# Fitting a nanobody to a helical face of an LprI-like protein

How does a binder cover exposed hydrocarbon while satisfying the charged groups beside it? The target, a lysozyme inhibitor LprI-like N-terminal domain-containing protein from Sphingomonadales, poses this problem on a mostly helical surface where aromatic rings and methionines lie among acidic side chains. All structures and outcomes here are computed, and none is measured.

Target sequence: MIAVLLLLLAQPDANAAAATEALDDCADPQAQQEMNRCAYLDFQSADAALNEEWATTVAAMKAADAEIDREYDQQPGHYETLLEGQRAWLKYRDAQCLMESFEARGGSMQPMLENFCMTYLTELRIQQLRLMTAGPER

Starting nanobody (VHH): EVQLVESGGGLVQPGRSLTLSCAASGSIPDSQPMGWYRQAPGKQRELVAAINSSIAGYADSVKGRFTISRDNAKNSIYLQMNSLRPEDTALYYCARLIPPPDGSPYWGQGTQVTVSS

The two are predicted to dock like this:
């Protein structure tokens, strides 16, 4: 994992132009390679939104854990249980979306199909996490 | 439960065009990837086009000839097929590409396209 975000702020002219160029083909992509890249960028956006929701959900679960009376309650905490579920879900997302891409196995749109799935499942997971911290609408 | 119904198939001569329609009986989320499949007798089904909220893609066998589109206001998915060839002859059906959580069917019933001289 490359922690590149701070480096991008240190290089405003070249990295900003490259990021902008990577996005402008997605208004009207003309080739399958452009469509594949745009689907990957959509997934990156959904994944970033998941990480933001994850931070909120984690904070709520840690606050709930702080109220556990451990003298009388030896069950797993909220945060560690949430984390275990998230790890399992990540494995599921990756495997399921590879399987979905096999509808175009070996074809030029296979990466696009994989990322269609990655985006869709990630957006569903964001909603699931939001419901865990929602008010009485549960 | 959202059902999918295809229409627009028929018998056409090679080189001609046809537009297939897929009407959903209710709303399909913008993020739900959708596609068009075809299956000829004795062959495995083939995904020929796929679309999500903003991006469409195509099998190599139809690229440049077929165009998928989506009209969310009409809950409909379309397949414009140009320059049709005899090998495009198949039962065409639209589908959800990922299982919906409510158990709605993945597939419509299909519409036959026959390309013959």
């Amino acid at each position: 994992m490359i922690a590149v975000l701070l480096l991008l702020l240190a290089q405003p002219d070249a990295n900003a132009a490259a990021a902008t160029e990577a996005l402008d083909d997605c208004a009207d992509p003309q080739a399958q390679q452009e469509m594949n890249r745009c689907a990957y960028l959509d997934f990156q956006s959904a994944d970033a939104a998941l990480n933001e929701e994850w931070a909120t959900t984690v904070a709520a679960m840690k606050a709930a854990d702080a109220e556990i009376d451990r003298e009388y309650d030896q069950q797993p905490g909220h945060y560690e249980t949430l984390l275990e579920g998230q790890r399992a879900w990540l494995k599921y997302r990756d495997a399921q979306c590879l399987m979905e891409s096999f509808e175009a196995r070996g074809g030029s749109m296979q990466p696009m199909l994989e990322n269609f799935c990655m985006t869709y499942l990630t957006e569903l997971r964001i909603q699931q996490l939001r419901l865990m911290t929602a008010g009485p609408e549960r | 439960e959202v059902q999918l119904v295809e229409s627009g198939g028929g018998l056409v001569q090679p080189g001609r065009s046809l537009t297939l329609s897929c009407a959903a009986s209710g709303s399909i989320p913008d993020s739900q990837p959708m596609g068009w499949y075809r299956q000829a007798p004795g062959k495995q089904r083939e995904l020929v086009a796929a679309i999500n909220s903003s991006i469409a893609g195509y099998a190599d066998s139809v690229k440049g000839r077929f165009t998928i589109s989506r009209d969310n206001a009409k809950n409909s998915i379309y397949l414009q097929m140009n320059s049709l060839r005899p090998e495009d002859t198949a039962l065409y059906y639209c589908a959800r590409l990922i299982p919906p959580p409510d158990g709605s069917p993945y597939w419509g019933q299909g519409t036959q396209v026959t390309v013959s001289s």

Numbering runs sequentially along each chain, without an antibody scheme. Each candidate is built on the best design so far, the parent, and compared with it.

## The loops around the target's aromatic pair

In the starting model, all three binding loops, CDR1 to CDR3, meet target F116 or Y120, while the framework contacts target E103, S108, M109 and L113.

The first candidate combines N52I and I98W. In the parent, N52 of CDR2 rests against target F116, and I98 of CDR3 against target E100, C117 and Y120. Predicted binding is much weaker. No reliable pose emerges, so the contacts cannot explain why. Tryptophan may be too bulky here, but either substitution could be responsible.

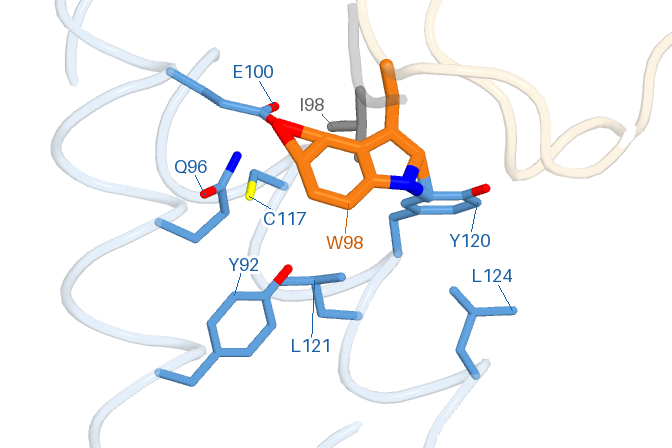
I98W is shown near target E100, C117, Y120 and L124, with the old side chain gray, the new one orange and target residues blue. Dashes in these pictures mark polar contacts in a single prediction; some don't hold up in repeat predictions, and the text doesn't count them.

Next come P33M and I51E. Binder P33, in CDR1, lies against both target rings, whereas I51 only grazes target F116. This candidate underperforms in silico, and its placement is uncertain. Giving up a rigid proline could loosen the loop, and a charge at the normally inward-facing position 51 could disturb the fold.

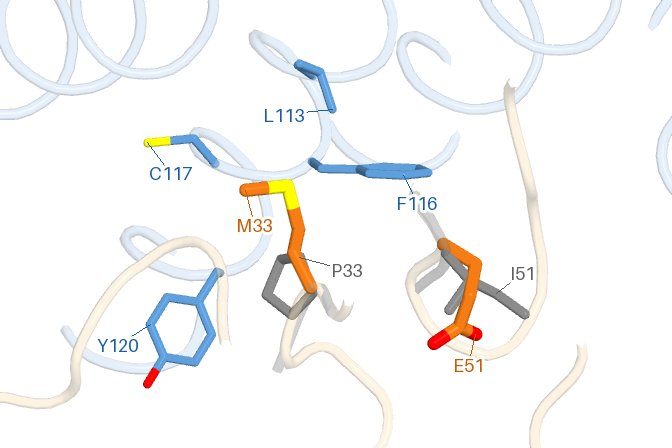
P33M and I51E appear with target L113, F116, C117 and Y120.

S31L and A50W enlarge two small residues. Binder S31 brushes target Y120 and E123, and A50 lightly touches target M112, L113 and F116. The pair is predicted to diminish binding sharply, leaving no dependable pose. One possible reading is that light contact does not imply room for a large side chain.

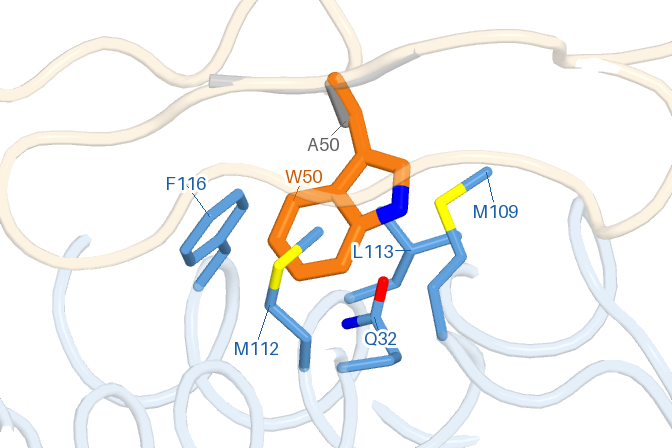
A50W is laid onto the parent's pose, beside target M109, M112, L113 and F116.

Another candidate pairs P33E, at the proline on the target's two rings, with G57N, at a glycine that skims target Q32, M35, M109 and M112. It comes out far behind in the prediction. Without a trustworthy pose, we can only suspect the cost of burying a carboxylate against aromatic rings, or crowding where glycine had no side chain.

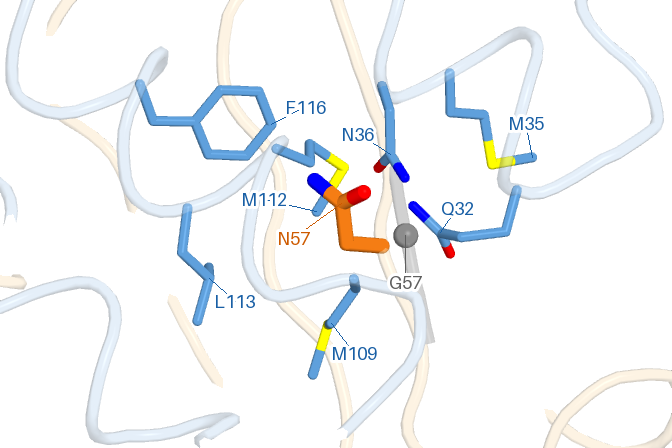
G57N is overlaid on the parent's pose among target Q32, M35, M109 and M112.

## The rim of the site

P101D alters a CDR3 proline in marginal contact with target Y120. Predicted binding is essentially unchanged, and the starting design remains the parent. The aspartate finds no lasting partner, which suggests that the proline's contact contributes little in this parent.

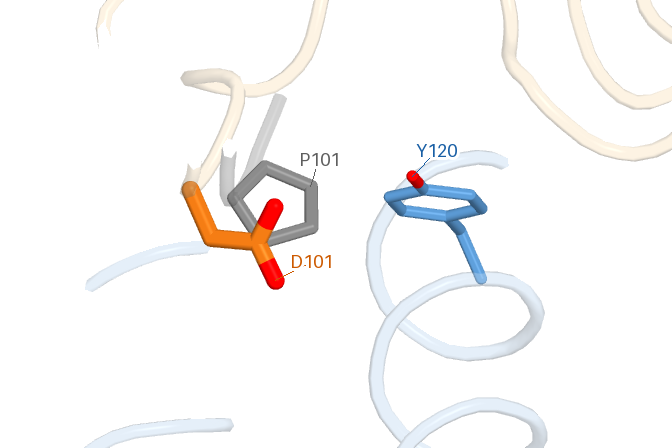
P101D is drawn with target Y120.

S53R replaces a CDR2 serine that has no consistent contact with the target. The modelled interface improves, and this candidate becomes the parent. R53 forms a salt bridge with target E123, so the longer side chain probably helps by reaching an acidic partner that serine cannot.

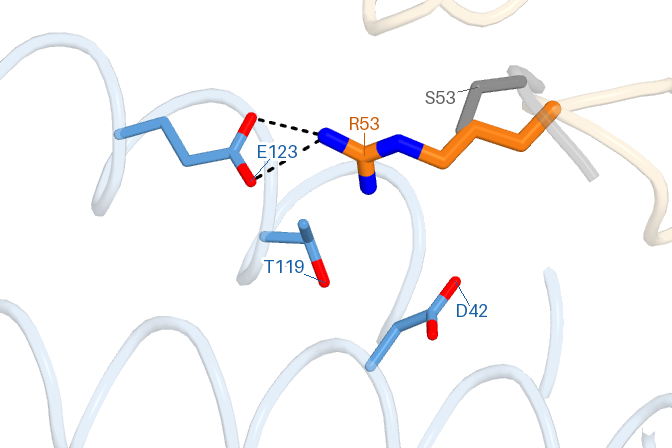
S53R is shown with target D42, T119 and E123.

A56T and Y58D lie further along CDR2. Binder A56 grazes target Q32, M35 and M112, and Y58 hydrogen-bonds through its backbone to target Q32. Together the substitutions are predicted to boost binding, and both are carried forward. T56 and D58 keep the same contacts, while binder D60 gains a hydrogen bond to the backbone of target S108. A small shift in seating may explain the benefit, which cannot be assigned to either substitution alone.

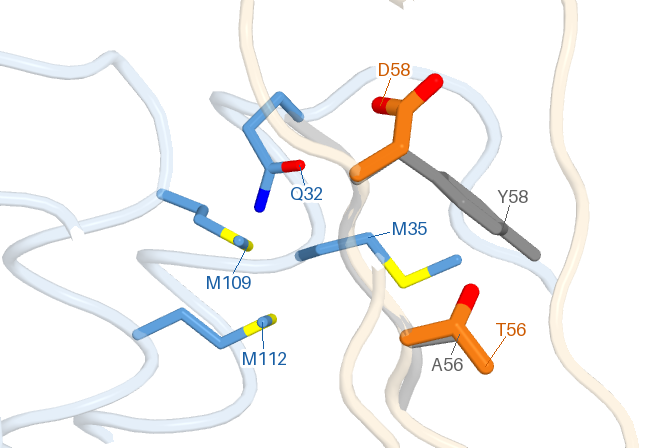
Y58D and A56T appear beside target Q32, M35, M109 and M112.

## The hydrophobic patch under CDR2

P33W and A50W introduce two tryptophans, one for the proline on target F116 and Y120, the other for the alanine near target M112, L113 and F116. The candidate underperforms badly in silico. The model cannot place it with confidence, plausibly because two indole rings overcrowd the space around target F116.

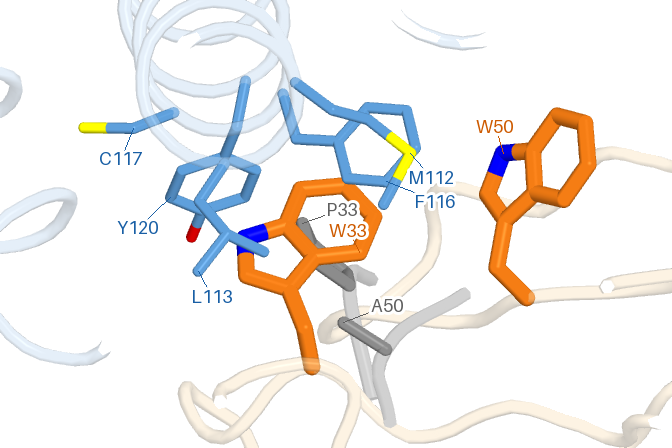
P33W and A50W are shown with target M112, L113, F116 and Y120.

I55L and L97I each exchange a side chain for its isomer. Binder I55 nestles among target M35, C38, A39, M112 and F116, while L97 just reaches target E100 and L113. The prediction is about level with the parent, which is retained. L55 keeps all those contacts except target M112, and I97 touches what leucine did. The patch appears to accept either aliphatic shape.

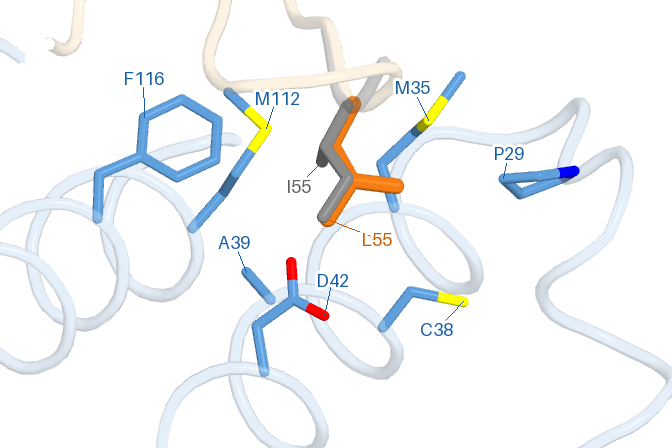
I55L is drawn among target M35, C38, A39, M112 and F116.

N52G removes the side chain resting on target F116, and G57A adds a methyl group close to target Q32, M109 and M112. The modelled interface deteriorates severely. A57 now presses on target M112, but G52 hardly reaches target F116. Binder R45 loses its salt bridge to target E103, L47 loses contact with that same glutamate, and I55 parts from target A39. Such scattered losses suggest that the whole binder shifts, through lost support at 52, added bulk at 57, or both.

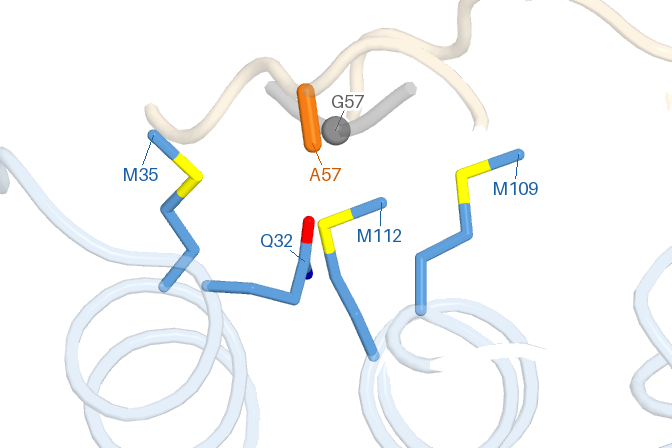
G57A appears with target Q32, M35, M109 and M112.

## Polar partners of CDR2

D58E lengthens the residue whose backbone bonds to target Q32, and P101D again replaces the proline near target Y120. Predicted binding holds steady, and neither substitution is kept. E58 only brushes target Q32 and M109, and D101 has no stable contact. Two new interactions may offset the lost bond: a salt bridge from binder R53 to target D42, and a hydrogen bond from binder K63 to target Q32.

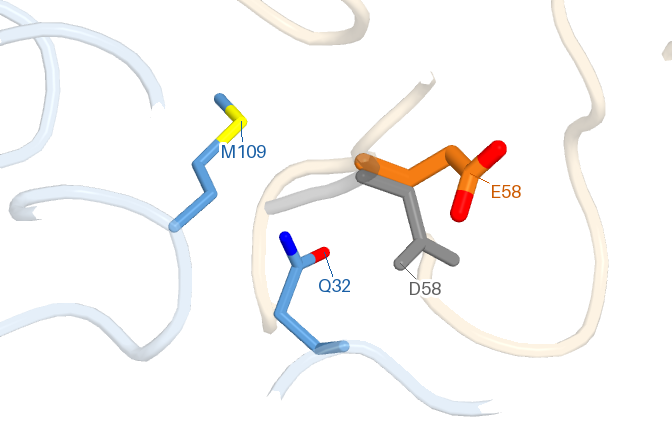
D58E is shown beside target Q32 and M109.

R53N puts a neutral amide in place of the arginine paired with target E123. The two designs perform alike in silico, so the parent keeps R53. N53 hydrogen-bonds to target D42 instead. What seems to count is a polar contact with one of these acids, with or without a positive charge.

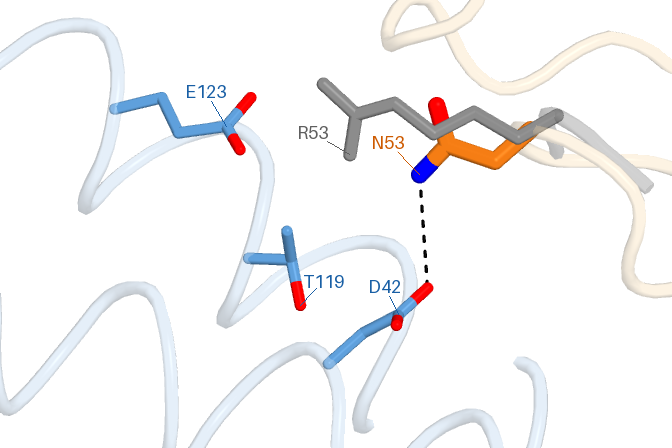
R53N is drawn with target D42, T119 and E123.

## Around target F116

P33N and N52F change the proline on target F116 and Y120 and the asparagine on target F116. Predicted binding is far weaker. F52 meets target F116 and T119, but N33 retains only F116, and binder I98 loses target C117 and Y120. The new ring may displace the neighbouring loops, or they may depend on the proline for their position.

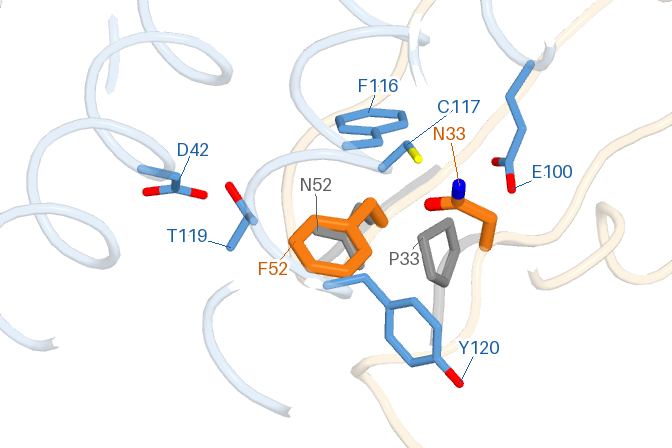
P33N and N52F appear among target F116, C117, T119 and Y120.

A50F, on its own, changes the alanine that lightly touches target M112, L113 and F116. It comes out behind in the prediction. F50 lies against target M35, M109, M112 and F116, and binder S54, L97 and P101 gain contacts too. However, binder I55 loses target M112, and D60 loses its bond to the backbone of target S108. As the tryptophan candidates also suggest, bulk here probably disturbs the fit, and added contacts need not compensate.

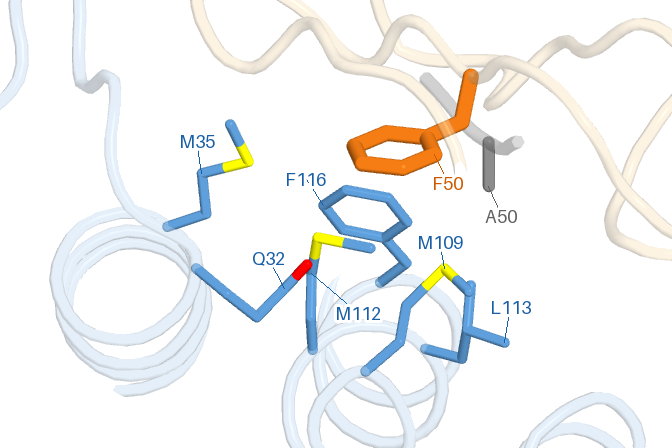
A50F is shown with target M35, M109, M112 and F116.

N52Q extends the amide on target F116 by a methylene, while L97T shortens a residue that grazes target E100 and L113. This candidate outperforms the parent in silico, and both substitutions are kept. Q52 rests on target F116 and T119 and hydrogen-bonds to the backbone of F116. T97 only skims target E100, and binder P101 settles against target L124. Glutamine's combination of reach and hydrogen bonding is a plausible cause, although its effect is not separated from that of L97T.

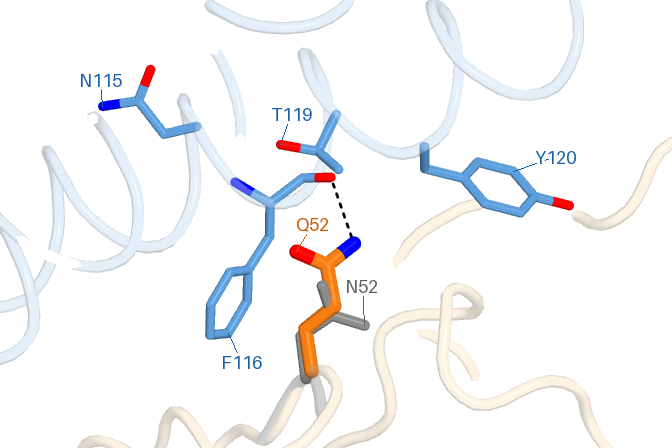
N52Q is drawn beside target N115, F116, T119 and Y120.

## The whole interface

The highest-ranked design carries N52Q, S53R, A56T, Y58D and L97T. Its predicted binding is much stronger than that of the start, and its interface is modelled with confidence.

Final sequence: EVQLVESGGGLVQPGRSLTLSCAASGSIPDSQPMGWYRQAPGKQRELVAAIQRSITGDADSVKGRFTISRDNAKNSIYLQMNSLRPEDTALYYCARTIPPPDGSPYWGQGTQVTVSS

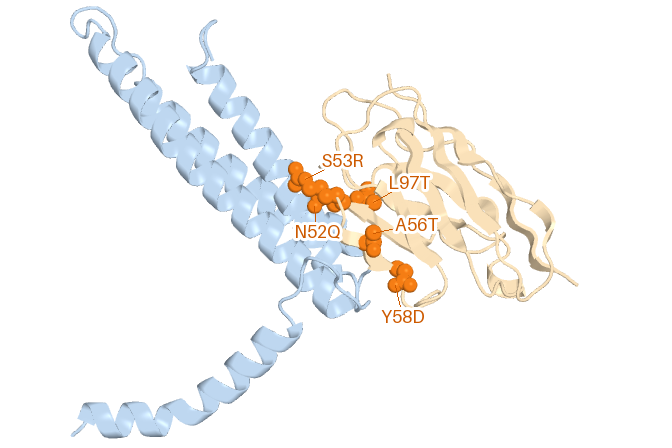
The final complex shows the target in pale blue and the binder in pale orange, with side chains that differ from the start as orange spheres.

The predictions favor compact nonpolar side chains at the centre: binder P33 on target F116 and Y120, I98 on target C117 and Y120, and isoleucine or leucine at 55 on the patch around target M35. They also favor an amide at binder position 52, with glutamine, accompanied by T97, ranking highest.

Around that centre, the preferred contacts are largely polar. Arginine or asparagine at binder position 53 reaches target E123 or D42, and binder Q32 hydrogen-bonds to target Y120. The backbone of binder D58 bonds to target Q32, though glutamate at 58 fares similarly. The framework contributes as well, with R45 paired to target E103, D60 and K63 bonded to target S108, and the nonpolar L47 covering target M109 and L113.

The clearest thing the predictions disfavor is an aromatic residue at binder position 50. Replacing P33 or G57, placing glycine or a hydrophobic residue at 52, and placing tryptophan at 98 also accompany weaker predicted binding, though that evidence comes only from paired substitutions.